# An antibody Fv against a glyoxalase-family protein

The starting design is an antibody Fv modelled against the strands and neighbouring loops of a glyoxalase/bleomycin resistance protein/dioxygenase superfamily protein from Pseudomonadota. Every structure and every effect on binding described here comes from computation, not experiment.

Target, possibly a single domain: MAETTGLNHLGLAVRDLAQTTAFFTDALGFDEIGRDETYPRTTVTDGTVRLTLWQTDAGAAAFDRRANIGLHHLALTVPSEAALMAIAQKLSATPGVRIAFMPEPMGAGPRKHMMLHEPGGIRIELVWPGA

Starting design: VH: EVQLVESGGGLIQPGGSLRLSCAASGLTLKKYRISWVRQAPGKGLEWVSVIRRSGRTFYADSVKGRFTISRDNSKNTLYLQMNSLRAEDTAVYYCARVLSGPASWGQGTLVTVSS VL: DIQMTQSPSSLSASVGDRVTITCQASQDNFAYFNWYQQKPGKAPKLLIYDTDKLKTGVPSRFSGSGSGTDFTFTISSLQPEDIATYYCQQIDPNETTFGQGTRLEIK

This is the structural model for those sequences.
């Protein structure tokens, strides 16, 4: 049995705290549950996943999954195929979001996923794990 | 300036129904996770219900099946529909935006459930 | 479900005394811990957020500390205007839980 029982939270360094917070709250329906104005941080949750978003210093390097050691992408589960299709349509119309690919089968199974970059550049995968 | 103003409290017999309202100014309710919290006379604070930004709702076990939280985005107003009221529902009811850092509370509205 | 056990349920102290209130969560969920003050007939007022951060405008005699499941609220030198009931609060991803409260009186 593993020594850990799950993800407690994930901290993300973000170039524009307000912009990336709005992506999670406005586009993905996350709720803000905390913030610290003096050491800029916002905490958001979908009820299962807890993310802390931390404002970087000015001049921080852009997100680059191939050049910078750290995050390649973050995968979040969606509750149904219909939810995945609805979110994809919404994200296609969301300013600053760049779709890498629209919903498609994930391997041979019933799973489907899509991939995007939120307006601050962080790579996010949305996964429906199948019936 | 954020203001939350509760109304709709009063005296009701057991088994009756009431609808509480929370009118908001200075914030747009649909953008936030908003809760109802109650306090029975001489007792502590008890979380009752929450509506999330997504519109999903959650309830304390003591009220589940009897209370319904909702909001009317066009009126920027939160509601708590309370059915099948019991004596133990007697309390001051607050609507509140409560999180770590920002907090906004109304002044509360009293609900008394008594024969 | 997280349960919050707050101690003591009531206490009396003199002006100038150091007052300590404790709160224990039934499990460590990395939740945010807040402390509220409530005066009779008034809505709760946030004093301390995120364990030890003072809300703007709150006097420095109020402080918080703790980690894991054990949290402490302290008034370094009790003042007459501090008569109130004090509540700890945990915010987890899904719901909010309050301690049962500590009624503070001045001797």

Numbering is sequential along each chain. Binder residues are marked VH or VL, and all others are the target's. CDR-H3 runs along the target strand at Ile33 to Arg35, while VH arginines meet Asp26 and Asp31. VL reaches Asp36, Arg41, Thr43 and Arg50. Each variant is made from the best design so far, called the parent sequence, and compared with it.

## The VH arginines and CDR-L2

Problem: VH Arg33 and Arg52 lie against target Asp31, with Arg52 forming a salt bridge, and VL Asp50 pairs with Arg41. What follows from changing VH arginine 33 to serine, VH arginine 52 to lysine and VL aspartate 50 to valine?

Solution: The variant is a much poorer predicted binder, with no reliable pose, and is dropped. Lost packing at Asp31 or the lost pairing with Arg41 could be responsible.

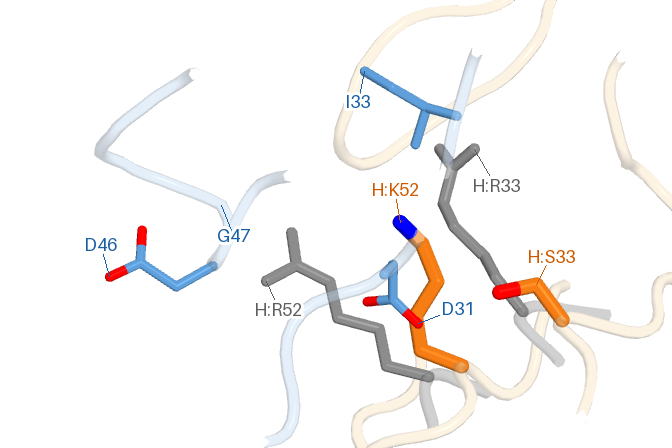
VH Ser33 and Lys52 near Asp31 and Asp46, with old side chains gray, new ones orange and target residues blue. Each close-up shows one of several predicted models, with close polar atoms joined by dashes; the discussion ignores those that don't recur across predictions.

Problem: VH Arg53 forms a salt bridge with Asp26 and hydrogen-bonds to the Thr25 backbone, while VL Tyr49 grazes Arg35. How do VH arginine 53 to tyrosine and VL tyrosine 49 to phenylalanine fare?

Solution: They give a far poorer predicted binder that cannot be placed confidently. Tyrosine lacks the charge to pair with Asp26, a plausible but unisolated cause.

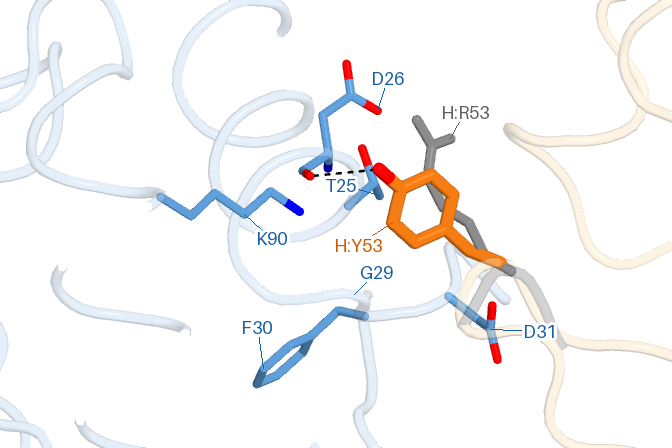
VH arginine 53 to tyrosine, near Thr25, Asp26 and Asp31.

## CDR-H3 and CDR-L1

Problem: VH Ser100 makes backbone hydrogen bonds with Ile33 and Arg35, and VL Phe30 rests on Asn8 and Arg50. What about VH serine 100 to aspartate with VL phenylalanine 30 to isoleucine?

Solution: This is a much poorer predicted binder, without a dependable pose. Where two backbones pair so closely, a charged side chain may be hard to accommodate.

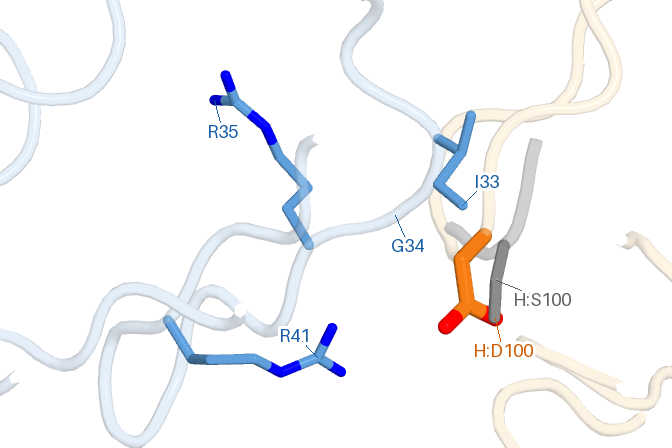
VH serine 100 to aspartate, near Ile33, Arg35 and Arg41.

Problem: VH Ser54 brushes Gly29, VL Phe30 covers Asn8 and Arg50, and VL Tyr32 lies on Ile33 and hydrogen-bonds to Arg41 and Thr43. What happens with VH serine 54 to arginine, VL phenylalanine 30 to isoleucine and VL tyrosine 32 to leucine?

Solution: The variant is a comparable predicted binder, so the parent sequence stays. VL Leu32 keeps contact with Ile33 and Thr43 without the hydrogen bonds, and VL Ile30 only skims Arg50. New contacts may compensate: VH Arg54 with Gly29, VL Ala31 with Arg50 and VL Tyr49 with Asp36. Tolerance of VL Ile30 here casts suspicion on VH Asp100 in the previous variant.

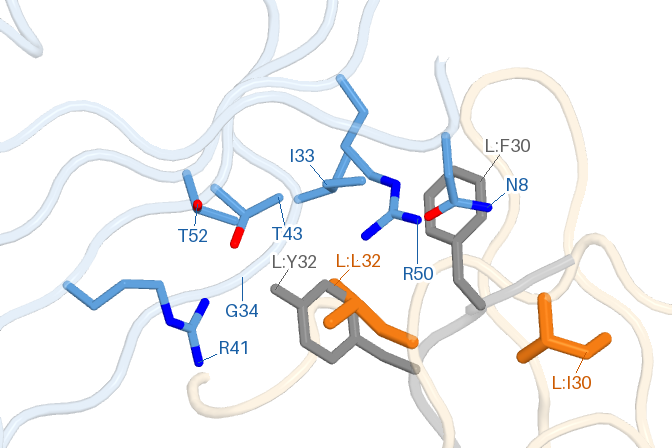
VL Leu32 and Ile30 near Asn8, Ile33, Thr43 and Arg50.

Problem: VH Leu99 sits on Glu32 and Ile33, VH Ser100 pairs with that strand, and VL Tyr32 bonds to Arg41 and Thr43. What comes of VH leucine 99 to arginine, VH serine 100 to arginine and VL tyrosine 32 to phenylalanine?

Solution: A far poorer predicted binder results, its position uncertain. Since VL position 32 has already managed without a hydroxyl, two bulky positive charges near Arg35 seem the likelier trouble.

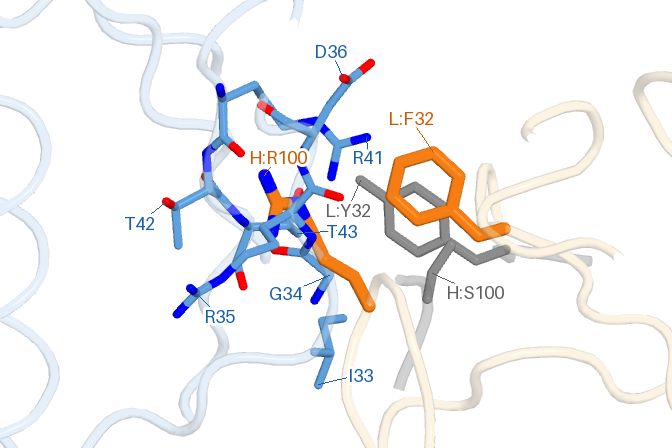
VL Phe32 and VH Arg100, laid onto the parent's pose, near Ile33, Arg35 and Arg41.

Problem: VH Val98 has no steady target contact, and VH Leu99 touches Glu32 and Ile33. What do VH valine 98 to leucine and VH leucine 99 to isoleucine do?

Solution: The variant is a better predicted binder and becomes the parent sequence. VH Ile99 extends its contacts to Gly34, although VH Pro102 loosens from Arg35. The branched side chain may fit the strand more closely, and VH Leu98, still off the target, could help indirectly.

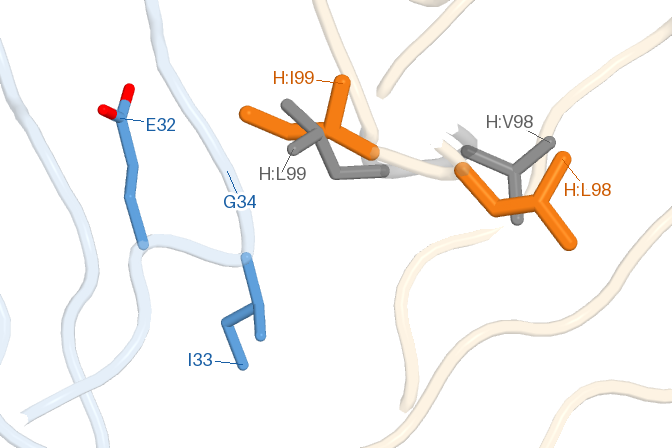
VH Ile99 and Leu98, with Glu32, Ile33 and Gly34.

Problem: VH Arg97 now pairs with Glu32, VH Ile99 covers Glu32 to Gly34, and VH Pro102 grazes Arg35. What if VH arginine 97 goes to serine, isoleucine 99 to tryptophan and proline 102 to glycine?

Solution: That makes a much poorer predicted binder. VH Trp99 shifts toward Arg35, while VH Ser97 and Gly102 make no steady contact. Losing both contacts with Glu32 may matter, as may a more flexible loop.

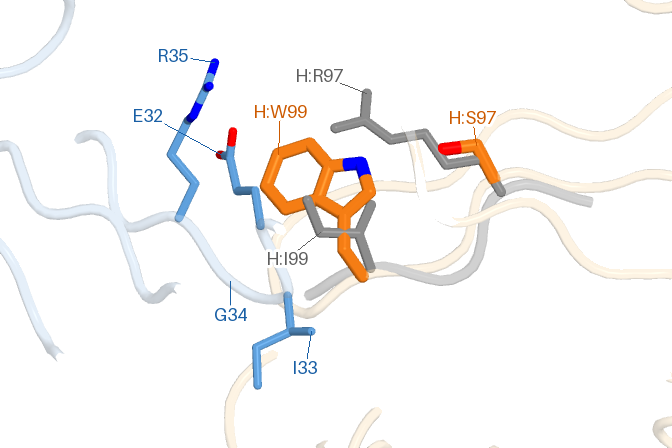
VH Trp99 and Ser97, with Glu32 through Arg35.

Problem: VH Ser100 pairs with the strand, VL Phe30 touches Asn8, and VL Tyr32 meets Ile33, Arg41 and Thr43. How do VH serine 100 to glutamate, VL phenylalanine 30 to asparagine and VL tyrosine 32 to glutamine perform?

Solution: No credible pose emerges for this far poorer predicted binder. Crowding at VH position 100 and the loss of two nonpolar rings are both possible causes.

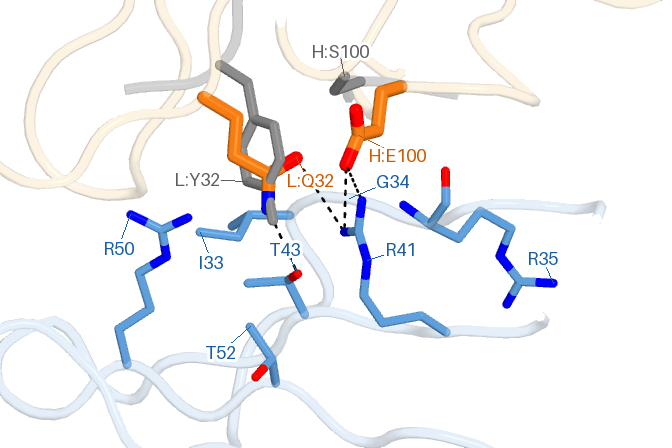
VL Gln32 and VH Glu100 near Ile33, Arg35, Arg41 and Thr43.

## Around target Asp31

Problem: VH Arg33 lies on Asp31 and Ile33, while VH Arg52 touches Asp31 and bonds to the Asp46 backbone. What is the effect of VH arginine 33 to glycine and arginine 52 to lysine?

Solution: The variant is a much poorer predicted binder and lacks a reliable pose. Lysine keeps the charge, but glycine leaves no side chain to cover Asp31 and Ile33, which may be the greater loss.

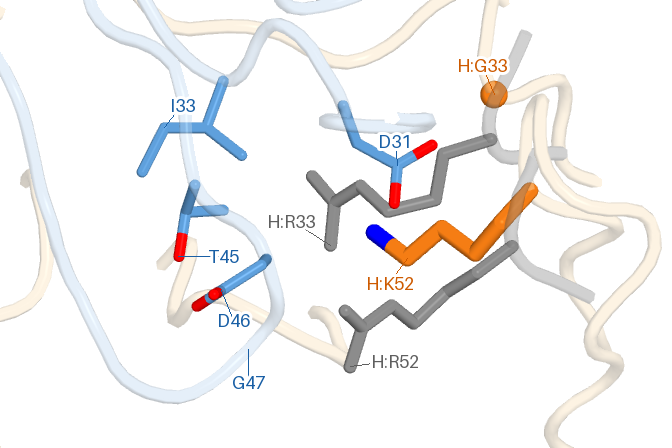
VH Gly33 and Lys52 near Asp31, Ile33 and Asp46.

Problem: VH Arg52 contacts Asp31 and Asp46, and VL Phe30 rests on Asn8. What about VH arginine 52 to tyrosine with VL phenylalanine 30 to asparagine?

Solution: Together they yield a far poorer predicted binder. VL Asn30 hydrogen-bonds to Asn8 and VH Tyr52 still touches Asp31, but the bonds from VH position 52 to Asp46 and VL Asn94 to Gly47 disappear. This acidic patch probably prefers a positive neighbour.

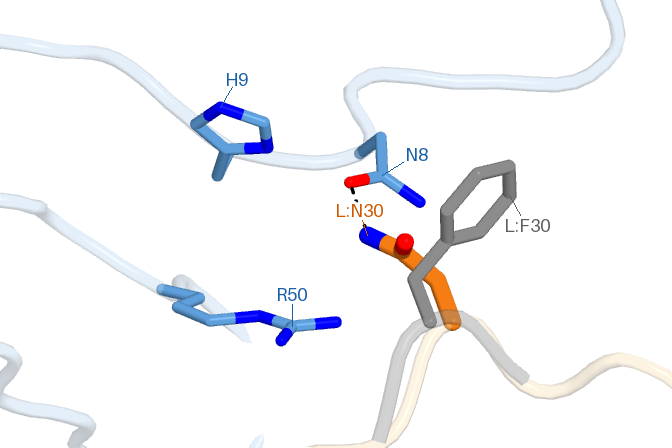
VL phenylalanine 30 to asparagine, near Asn8, His9 and Arg50.

Problem: With VH Arg52 against Asp31 and VH Ser100 paired to the strand, what follows from VH arginine 52 to lysine and serine 100 to valine?

Solution: This much poorer predicted binder has no trustworthy placement. Valine is uncharged, so bulk at VH position 100 may be enough to disturb the backbone pairing.

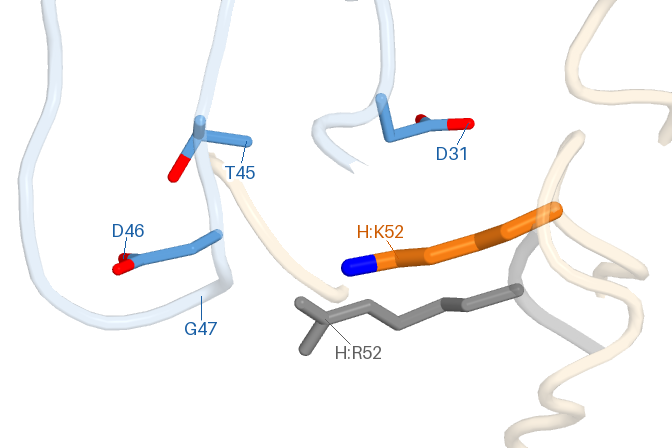
VH arginine 52 to lysine, near Asp31, Thr45 and Asp46.

Problem: VH Arg33 covers Asp31 and Ile33, while VH Gly101 and Pro102 skim Arg35. How do VH arginine 33 to histidine, glycine 101 to serine and proline 102 to leucine fare?

Solution: The outcome is a far poorer predicted binder with an unresolved pose. Histidine may lack the reach, or replacing glycine and proline may reshape CDR-H3.

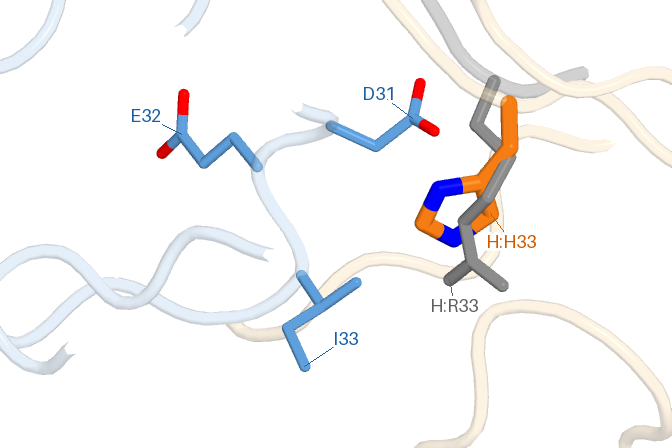
VH arginine 33 to histidine, laid onto the parent's pose, near Asp31, Glu32 and Ile33.

## CDR-H3 and the VL loops

Problem: VH Pro102 grazes Arg35, VL Phe30 touches Asn8 and Arg50, and VL Pro93 sits on Thr45 and Gly47. What comes of VH proline 102 to aspartate, VL phenylalanine 30 to tyrosine and VL proline 93 to valine?

Solution: The variant is a better predicted binder, and all three changes carry forward. VH Asp102 forms a salt bridge with Arg35, VL Val93 adds contact with Arg50, and VL Tyr30 stays on Asn8. These gains plausibly outweigh losses that include the pairing of VH Arg97 with Glu32, though no single change can be credited.

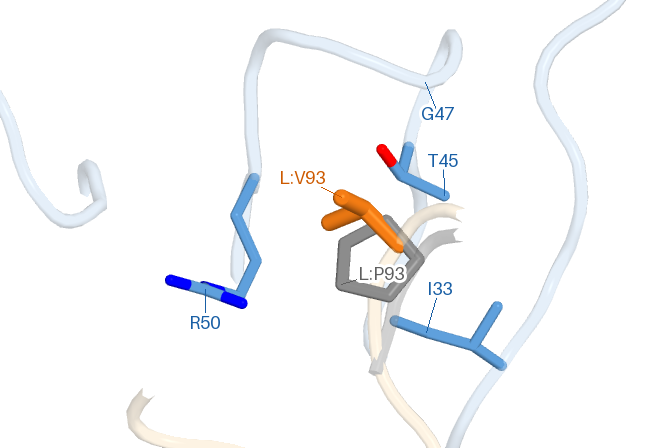
VL proline 93 to valine, near Thr45, Gly47 and Arg50.

Problem: VL Tyr32 bonds to Arg41 and Thr43, while VL Ile91 and Asp92 brush Ile33. What happens with VL tyrosine 32 to lysine, isoleucine 91 to tyrosine and aspartate 92 to glutamate?

Solution: They produce a much poorer predicted binder. None of the new residues holds a steady contact, and VL Val93 leaves Arg50. Lysine may be repelled by Arg41.

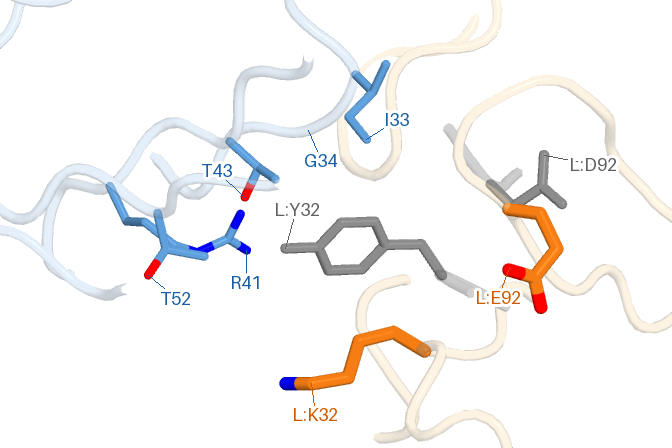
VL Lys32 and Glu92 near Ile33, Arg41 and Thr43.

## The VH loops and CDR-L2

Problem: VH Arg33 lies on Asp31 and Ile33, VH Arg52 touches Asp31, and VH Ser54 brushes Gly29. What do VH arginine 33 to methionine, arginine 52 to lysine and serine 54 to alanine do?

Solution: A better predicted binder emerges and becomes the parent sequence. VH Met33 keeps both contacts, VH Lys52 forms a salt bridge with Asp31, and VH Ala54 still only brushes Gly29. VL Asp92 also pairs with Arg50. Position 33 seems to need length more than charge, and the earlier VH Lys52 variants probably suffered from their accompanying changes.

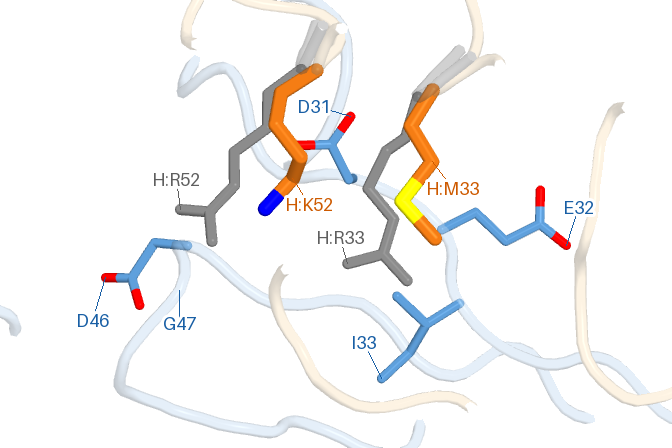
VH Met33 and Lys52 near Asp31, Ile33 and Asp46.

Problem: Neither VH Ala103 nor VL Asp52 steadily touches the target. What about VH alanine 103 to aspartate and VL aspartate 52 to serine?

Solution: This is an essentially equivalent predicted binder, and the parent sequence is kept. Both positions remain off the target, which likely explains the indifference.

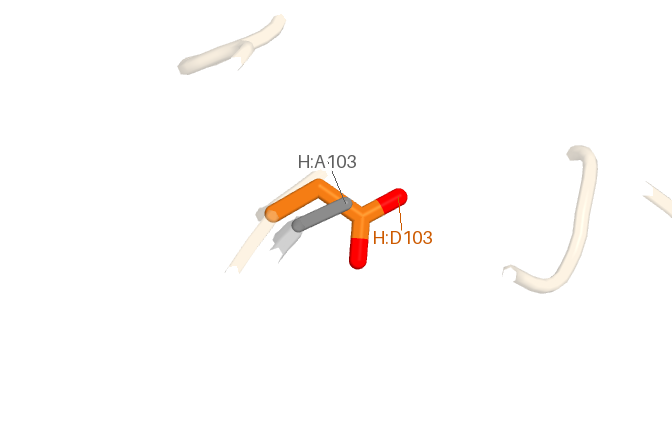
VH alanine 103 to aspartate, with no target residue close enough to draw.

Problem: VH Lys52 pairs with Asp31, VH Asp102 pairs with Arg35, and VL Tyr49 hydrogen-bonds to Asp36. What results from VH lysine 52 to tyrosine, VH aspartate 102 to tyrosine and VL tyrosine 49 to arginine?

Solution: The variant is a far poorer predicted binder. VH Tyr52 spreads onto Thr45, Asp46 and Gly47, and VL Arg49 pairs with Glu37, but VH Tyr102 loses contact. These additions apparently cannot replace the salt bridges to Asp31 and Arg35.

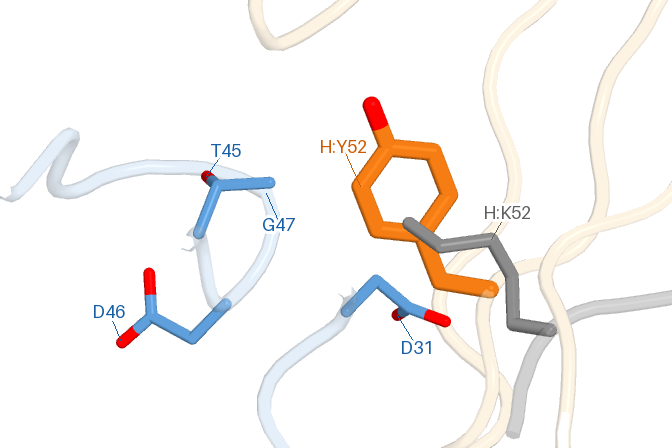
VH lysine 52 to tyrosine, near Asp31, Thr45, Asp46 and Gly47.

## The whole interface

The best design carries VH Met33, Lys52, Ala54, Leu98, Ile99 and Asp102, with VL Tyr30 and Val93. It is a far better predicted binder than the start, with a moderately confident modelled interface.

Final design: VH: EVQLVESGGGLIQPGGSLRLSCAASGLTLKKYMISWVRQAPGKGLEWVSVIKRAGRTFYADSVKGRFTISRDNSKNTLYLQMNSLRAEDTAVYYCARLISGDASWGQGTLVTVSS VL: DIQMTQSPSSLSASVGDRVTITCQASQDNYAYFNWYQQKPGKAPKLLIYDTDKLKTGVPSRFSGSGSGTDFTFTISSLQPEDIATYYCQQIDVNETTFGQGTRLEIK

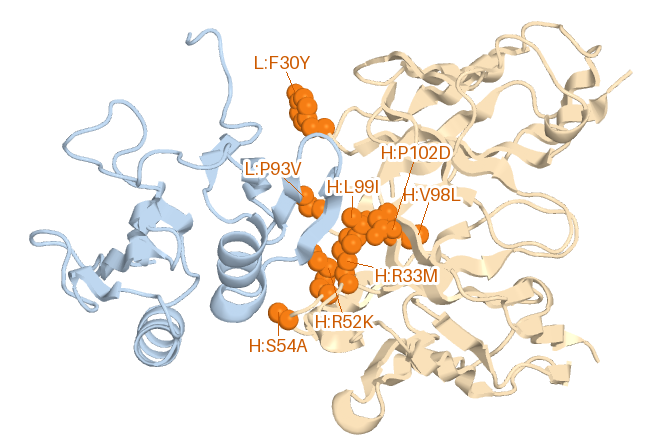
The final complex, with the target pale blue, the binder pale orange and changed side chains as orange spheres.

The predictions favor pairing with the target strand through a small VH Ser100, with a branched, nonpolar VH Ile99 lying along Glu32 to Arg35. Around this, they favor complementary charges: VH Arg53 for Asp26, VH Lys52 for Asp31, VH Asp102 for Arg35, VL Asp50 for Arg41 and VL Asp92 for Arg50. VH position 33 suits a long, flexible side chain, VL position 32 tyrosine or leucine, and VL position 93 a compact nonpolar one.

They disfavor larger or charged residues at VH position 100, short ones at VH position 33, tyrosine replacing the charges at VH positions 52, 53 or 102, and lysine at VL position 32. Because every variant combines changes, these preferences remain inferences.